# Binding an acidic patch on a DUF4440 protein

An aspartate on a loop marked one end of this site, with a leucine and more aspartates beyond it. The target was a DUF4440 domain-containing protein from Actinomycetes, and the binder an 87-residue helical minibinder.

Target sequence: MDGQITEFARRWAAAELAGDVGALEELLTEDFRAVGPRGFVLDKEGWLRRYREDLLLHDLFEWRQIEVRRYGSTAIVIGVQSQQSTYNGTDADGHFRMTQFLTRVDGRGWRLAGAHLSPISELSAV

Starting binder: MSEEERRRERRLALAEEYYEEMAESAEEEGFDEELFERIFAHFRRRLAKGQGDAALAAFIYRLRKRSPYPNSDFLRVADAFAEEFLR

Predicted structure:
Amino acid sequence: MDGQITEFARRWAAAELAGDVGALEELLTEDFRAVGPRGFVLDKEGWLRRYREDLLLHDLFEWRQIEVRRYGSTAIVIGVQSQQSTYNGTDADGHFRMTQFLTRVDGRGWRLAGAHLSPISELSAV
Amino acid sequence: MSEEERRRERRLALAEEYYEEMAESAEEEGFDEELFERIFAHFRRRLAKGQGDAALAAFIYRLRKRSPYPNSDFLRVADAFAEEFLR
Repeated sequence: MDGQITEFARRWAAAELAGDVGALEELLTEDFRAVGPRGFVLDKEGWLRRYREDLLLHDLFEWRQIEVRRYGSTAIVIGVQSQQSTYNGTDADGHFRMTQFLTRVDGRGWRLAGAHLSPISELSAV
Repeated sequence: MSEEERRRERRLALAEEYYEEMAESAEEEGFDEELFERIFAHFRRRLAKGQGDAALAAFIYRLRKRSPYPNSDFLRVADAFAEEFLR
């Protein structure tokens, strides 16, 4: 397993848990795109605004069961995101299967270029 | 210094005055210490941004949601803080 990708996964999860916009600015590519668990597409600004405006708050955020497939300077990571969270004043606890698309740029290391989250229902996943 | 800035500073100071009692009560009643520290740190940051009442509401909501006991002394301390905060 690529140690740099494992370290990226740790840094990314810590930044999400903390809502650390500054760290996420460095971890996401400028053209980052993600599909959230409800099917909405977010760009980098949309992803960061959730934290900048204190809309999404995590009491727990875990990134586990990570499978990495590397293709040169790109990688696909599939894992499970488990969270105890609040979104805009309401419950946002959940488990999501997430695919991450990583790219390595220059000598700056790995960055998240894309993501797609699908909800994992308690009846089917746990 | 504006009236809003004075109120923000007073509320920050009040939060710090209650911090030790809330942290000790939380630990004593089995509330996850690391989680409490994270919730309080986020609350402190929102107060510094001038988000007063909204920050308090989220703080109390998260403490109640994650507390193992709904009628604990910990939550009574948090409620006493909230009452003074809103004055």

All structures and binding effects here were computed, not measured in a laboratory. Each variant was built on the running best and compared with it. Every variant carried two mutations, so neither could be judged alone. Mutations always refer to the binder.

## p.Lys65Glu + p.Arg66Glu

The bottom line on p.Lys65Glu + p.Arg66Glu was poorer predicted binding. In helix 3, binder Lys65 had formed salt bridges with target Asp91 and Asp93, and Arg66 with Asp59 and Asp93. No reliable pose emerged, plausibly because glutamates turned attraction into repulsion. The starting design remained the running best.

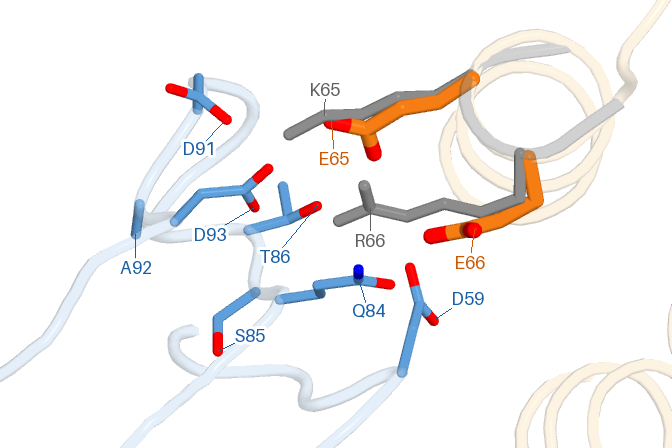
Mutations p.Lys65Glu + p.Arg66Glu on the earlier pose near target Asp59, Asp91 and Asp93, with old side chains gray, new ones orange and target residues blue. Here and below, any dashes link polar atoms that lie close in one sampled model; some don't hold up in repeat predictions, and the text doesn't count them.

## p.Arg38Val + p.Arg62Lys

With p.Arg38Val + p.Arg62Lys, the binder was predicted to hold the target less firmly. Binder Arg38, in helix 2, had rested on target Leu17 and hydrogen-bonded to the Asp59 backbone; Arg62, in helix 3, had lain against Leu57 and paired with Asp59. Valine's side chain cannot hydrogen-bond, and lysine lacks arginine's broad guanidinium group. Either change might explain the uncertain pose.

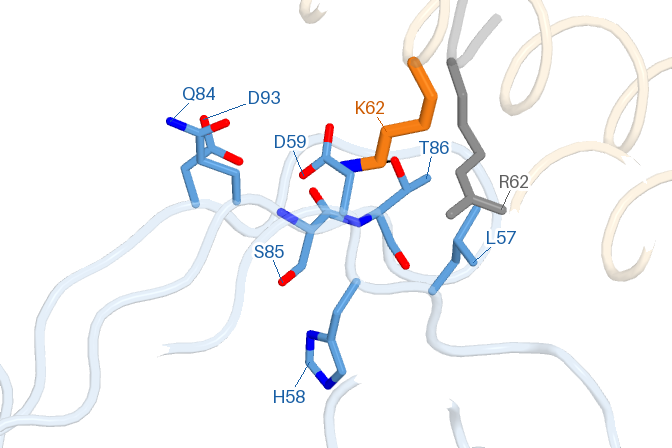
Mutation p.Arg62Lys near target Leu57 and Asp59.

## p.His42Tyr + p.Tyr61Leu

Through p.His42Tyr + p.Tyr61Leu, predicted affinity fell. Binder His42, in helix 2, had touched target Leu57 and hydrogen-bonded to Asp54, while Tyr61, in helix 3, had leaned on Thr86. The variant could not be placed dependably. Tyrosine may have been too bulky at 42, or leucine a poor substitute for the ring at 61.

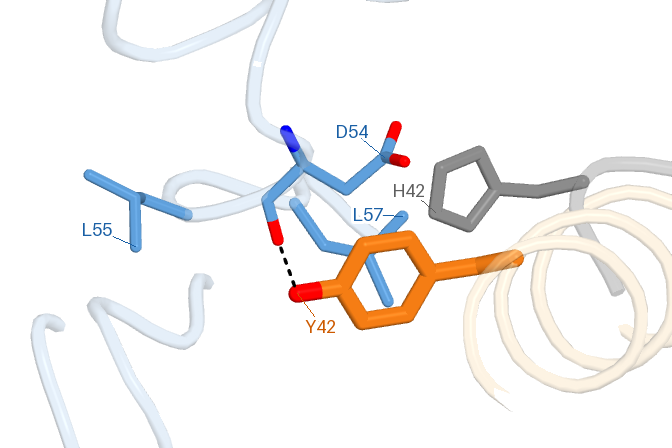
Mutation p.His42Tyr near target Asp54 and Leu57.

## p.Ile39Tyr + p.Arg62Lys

What p.Ile39Tyr + p.Arg62Lys did, basically, was reduce predicted binding. Binder Ile39, in helix 2, had only grazed target Asp59, the salt-bridge partner of Arg62. The pose was again unresolved. This second setback with Lys62 suggested that charge alone was insufficient there, although the new tyrosine could also have interfered.

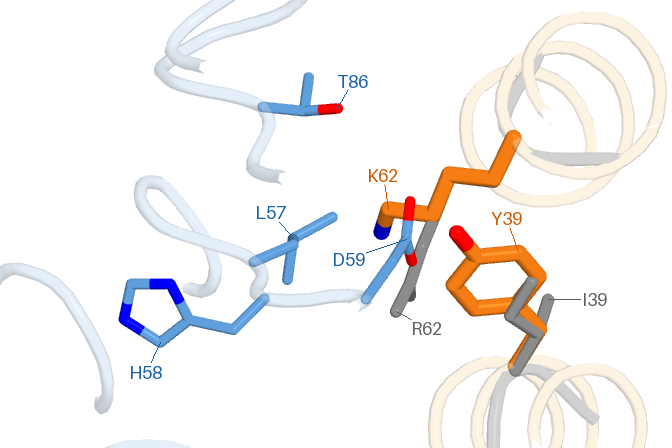
Mutations p.Ile39Tyr + p.Arg62Lys on the earlier pose near target Leu57 and Asp59.

## p.Leu35His + p.Lys49His

Introducing p.Leu35His + p.Lys49His lowered computed binding. Along helix 2, binder Leu35 had packed against target Asp59, and Lys49 had formed a salt bridge with Asp54. No trustworthy pose was found. Histidine is shorter than lysine and mostly neutral, so it probably could not sustain that bridge.

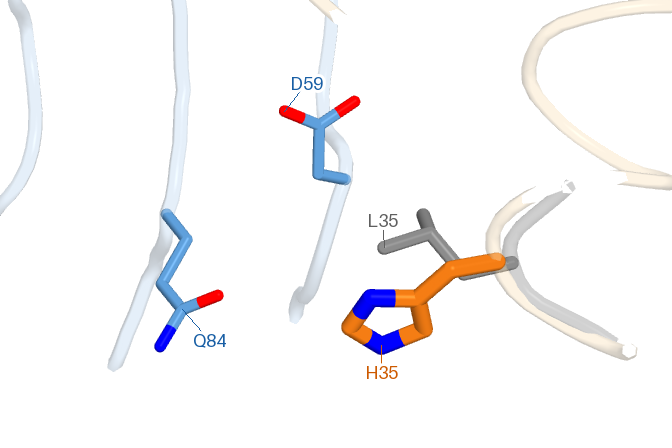
Mutation p.Leu35His on the earlier pose near target Asp59 and Gln84.

## p.Gln51Asp + p.Lys65Arg

Bearing p.Gln51Asp + p.Lys65Arg, the binder was expected to bind less strongly, and its placement was uncertain. Binder Gln51, in a loop, had hydrogen-bonded to target Asp54, which an aspartate would likely repel. Arg65 preserved the charge facing target Asp91 and Asp93, but perhaps not Lys65's hydrogen bond to the Ser85 backbone.

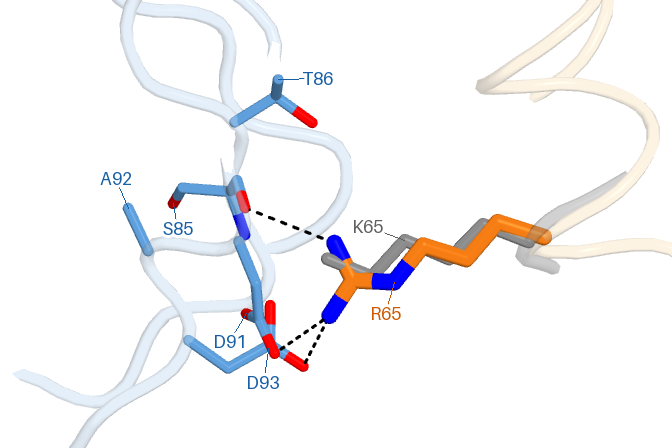
Mutation p.Lys65Arg near target Ser85, Asp91 and Asp93.

## p.Arg46Phe + p.Asp53Leu

For p.Arg46Phe + p.Asp53Leu, the bottom line was weaker predicted binding. Binder Arg46, in helix 2, had both packed and paired with target Asp54; binder Asp53, in helix 3, had made no lasting contact. No convincing pose resulted. A rigid ring may have fitted poorly against the aspartate, or Leu53 may have disturbed the binder itself.

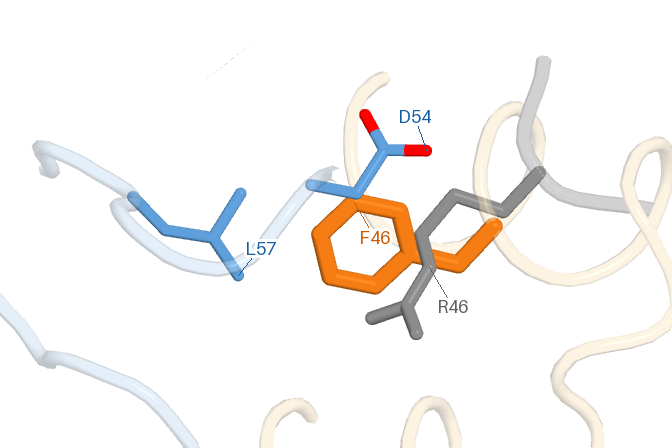
Mutation p.Arg46Phe near target Asp54 and Leu57.

## p.Tyr61Phe + p.Arg66Glu

With p.Tyr61Phe + p.Arg66Glu, the modelled hold on the target loosened, leaving no dependable pose. Phenylalanine retained the ring that had met target Thr86, removing only its hydroxyl. The likelier cause was binder Glu66, which put a negative charge where arginine had bridged target Asp59 and Asp93.

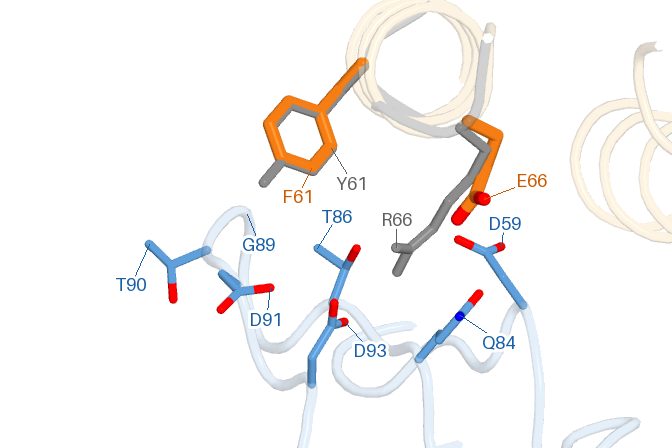
Mutations p.Tyr61Phe + p.Arg66Glu on the earlier pose near target Asp59, Thr86 and Asp93.

## p.Arg45Trp + p.Arg66Lys

Through p.Arg45Trp + p.Arg66Lys, computed affinity dropped, and the docking was unclear. Binder Arg45, in helix 2, had merely brushed target Ala18. Lys66 kept the positive charge, but may not have spanned target Asp59 and Asp93 or packed on Gln84 as arginine had. Tryptophan's bulk was another possible cause.

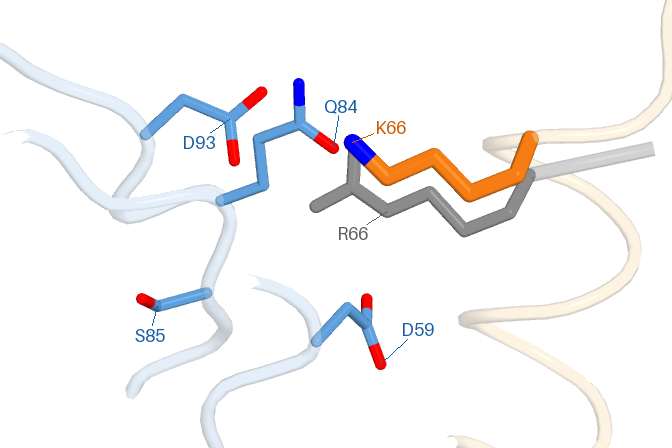
Mutation p.Arg66Lys near target Asp59, Gln84 and Asp93.

## p.Arg46Met + p.Ala54Lys

What p.Arg46Met + p.Ala54Lys did was boost predicted binding. Binder Met46 still packed on target Asp54, though without arginine's salt bridge, and binder Gln51 lost its hydrogen bond to that aspartate. In helix 3, binder Lys54 lightly touched target Glu53, where alanine had made no steady contact.

These contacts did not readily explain the gain. Flexible methionine may have fitted well, while lysine offered a compensating charge near the acidic surface. This variant became the running best.

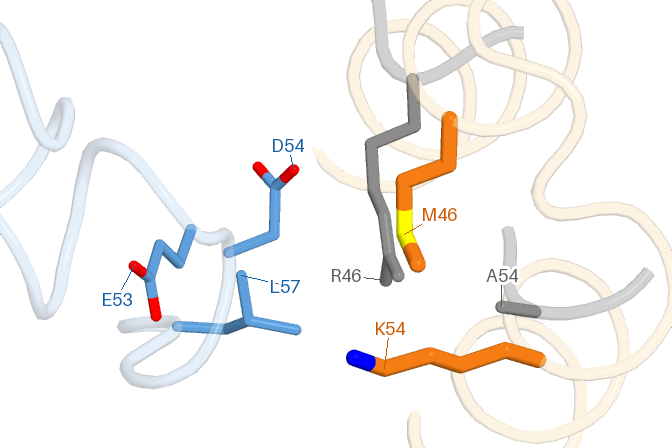
Mutations p.Arg46Met + p.Ala54Lys near target Glu53, Asp54 and Leu57.

## p.Arg45Tyr + p.Lys65Thr

Introducing p.Arg45Tyr + p.Lys65Thr lowered predicted binding sharply, with no reliable pose. Binder Arg45 had no steady target contact in the running best, whereas Lys65 bridged target Asp91 and Asp93. Short, neutral threonine could not replace those interactions, making it the more probable cause.

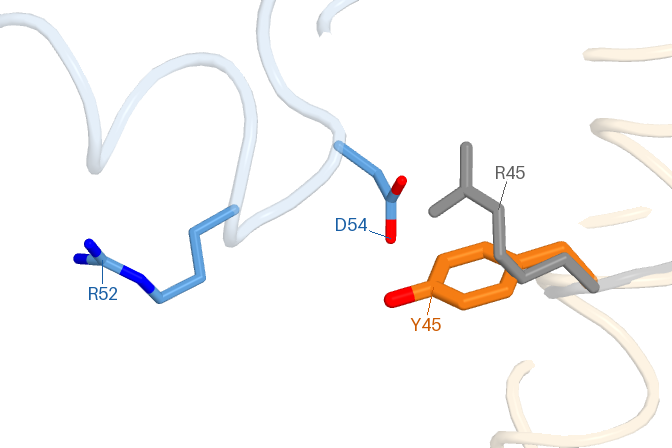
Mutation p.Arg45Tyr on the earlier pose near target Arg52 and Asp54.

## p.Arg62Tyr + p.Arg66Tyr

Bearing p.Arg62Tyr + p.Arg66Tyr, the binder was predicted to bind far less strongly and could not be placed with confidence. Both binder arginines had paired with target Asp59, and Arg66 also with Asp93. Tyrosines can pack and hydrogen-bond, but their lack of charge probably left these carboxylates without suitable partners.

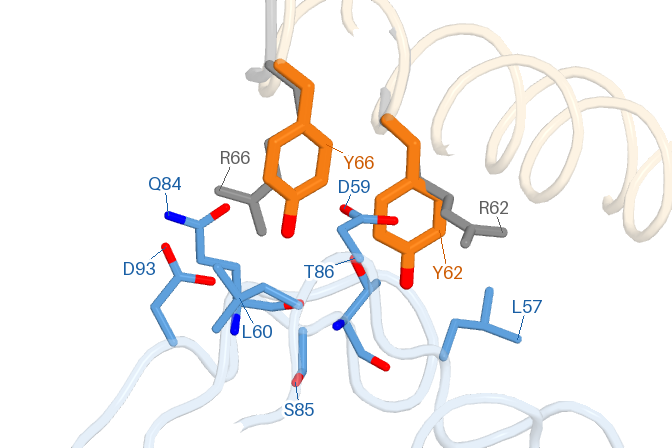
Mutations p.Arg62Tyr + p.Arg66Tyr on the earlier pose near target Leu57, Asp59 and Asp93.

## p.Met46Arg + p.Arg66Ser

The bottom line on p.Met46Arg + p.Arg66Ser was much poorer computed binding, with the pose unresolved. Binder position 46, facing target Asp54, reverted to its starting residue. Serine at 66 had neither the charge nor the reach to bridge target Asp59 and Asp93, which likely contributed to the large loss.

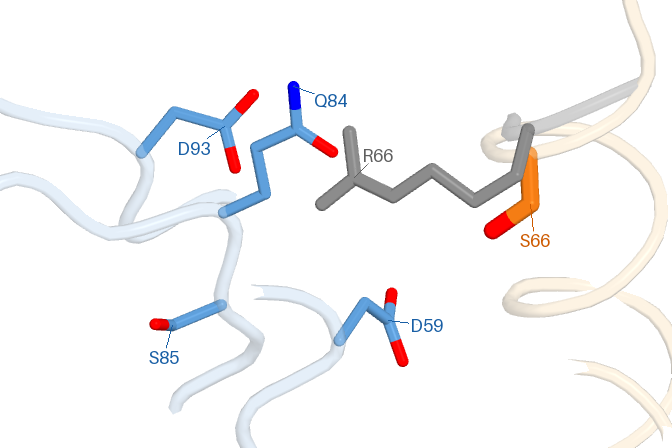
Mutation p.Arg66Ser on the earlier pose near target Asp59, Gln84 and Asp93.

## p.Arg38Ser + p.Lys49Arg

With p.Arg38Ser + p.Lys49Arg, the binder was expected to hold the target less firmly, and no clear pose emerged. Serine was probably too short to keep binder Arg38's hydrogen bond to the target Asp59 backbone. Arg49 retained the charge with which lysine had bound target Asp54, though in a different shape.

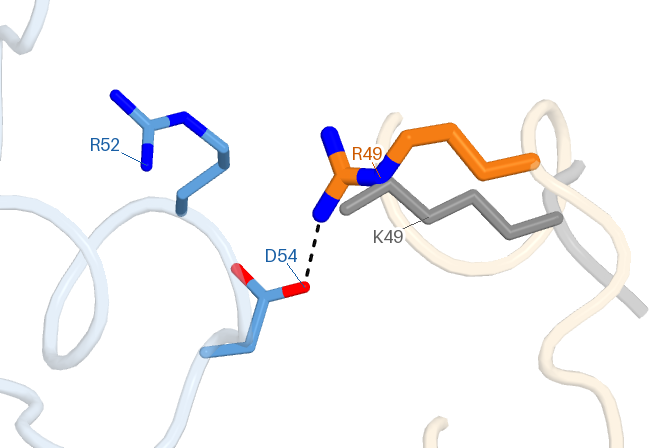
Mutation p.Lys49Arg near target Arg52 and Asp54.

## p.Leu35Tyr + p.Arg45Leu

Through p.Leu35Tyr + p.Arg45Leu, predicted affinity held roughly steady. The binder, however, adopted a different pose. Its Tyr35 packed on target Asp54, whereas Leu35 had met Asp59, and its Leu45 lay against Thr86 and Asp91, whereas Arg45 had lacked a steady partner. The new arrangement offered no clear advantage, so the running best stood.

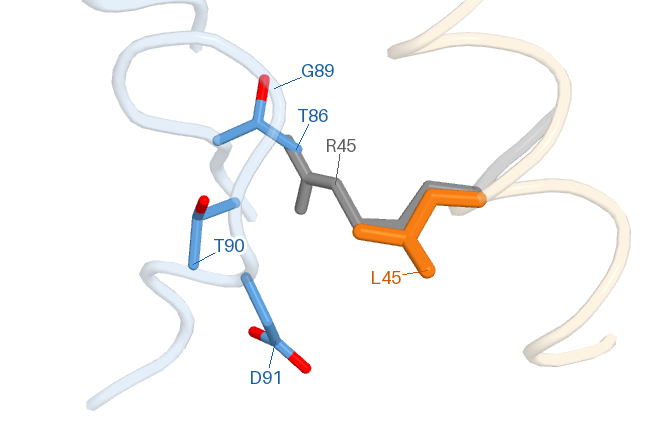
Mutation p.Arg45Leu near target Thr86 and Asp91, with the old binder laid onto the new pose.

## p.His42Asp + p.Gln51Lys

What p.His42Asp + p.Gln51Lys did was boost predicted binding greatly. Binder Lys51 formed a salt bridge with target Asp54, which glutamine had only grazed, and hydrogen-bonded to the Glu53 backbone. Binder Lys49 gained a hydrogen bond to the target Arg52 backbone. Binder Asp42 kept the packing on target Leu57 but gave up histidine's contacts with Asp54.

A long, positive side chain at 51 plausibly suited both the carboxylate and the neighboring backbone, although Asp42 may also have helped. This variant became the running best.

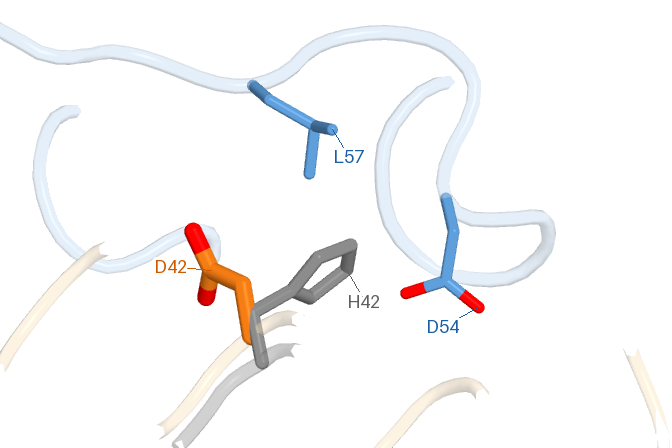
Mutation p.His42Asp near target Asp54 and Leu57.

## p.Asp42Ser + p.Ala58Gln

Introducing p.Asp42Ser + p.Ala58Gln lowered predicted binding. Binder Ser42 only skimmed target Leu57, against which aspartate had packed. In helix 3, binder Gln58 kept alanine's faint contact with Leu57 and added equally faint ones with Thr86 and Gly89. These apparently did not offset the looser packing, and the variant was not kept.

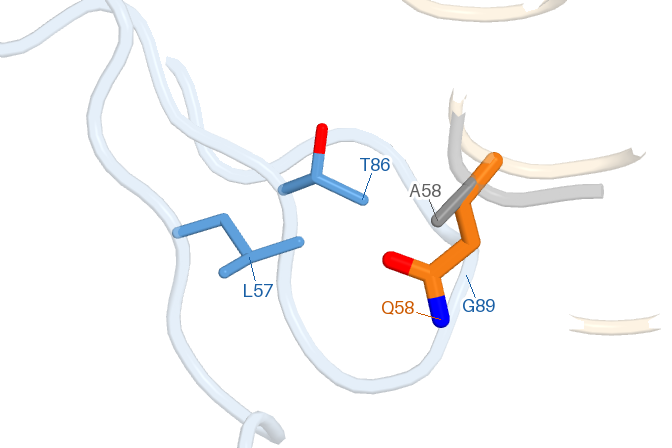
Mutation p.Ala58Gln near target Leu57, Thr86 and Gly89.

## What the target wants from a binder

The best design carried p.His42Asp + p.Arg46Met + p.Gln51Lys + p.Ala54Lys. It was predicted to bind far better than the start, with a confidently modelled interface.

Final binder: MSEEERRRERRLALAEEYYEEMAESAEEEGFDEELFERIFADFRRMLAKGKGDKALAAFIYRLRKRSPYPNSDFLRVADAFAEEFLR

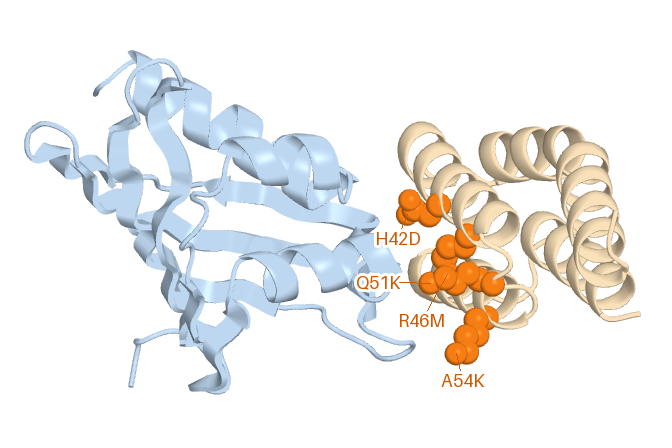
The final complex, with the target pale blue, the binder pale orange and side chains that differ from the start as orange spheres.

The predictions favored long, positive side chains facing the target's aspartates. Binder Arg45, Lys49 and Lys51 paired with target Asp54. Along helix 3, Arg62 and Arg66 engaged target Asp59, while Lys65 reached Asp91 and, together with Arg66, Asp93. Binder Arg38, Lys49, Lys51 and Arg62 also hydrogen-bonded to the target's backbone.

Packing completed the interface: binder Leu35 on target Asp59, Arg38 on Leu17, Tyr61 on Thr86, a compact Asp42 on Leu57 and a flexible Met46 on Asp54. The last two showed that not every contact needed a positive charge.

With the caution that mutations came in pairs, the predictions argued against acidic residues at binder positions 51, 65 and 66, short side chains at 38, 65 and 66, and aromatic rings at 46, 62 and 66. Even variants exchanging lysine and arginine at 49, 62, 65 or 66 fared worse, so the predictions favored preserving shape as well as charge there.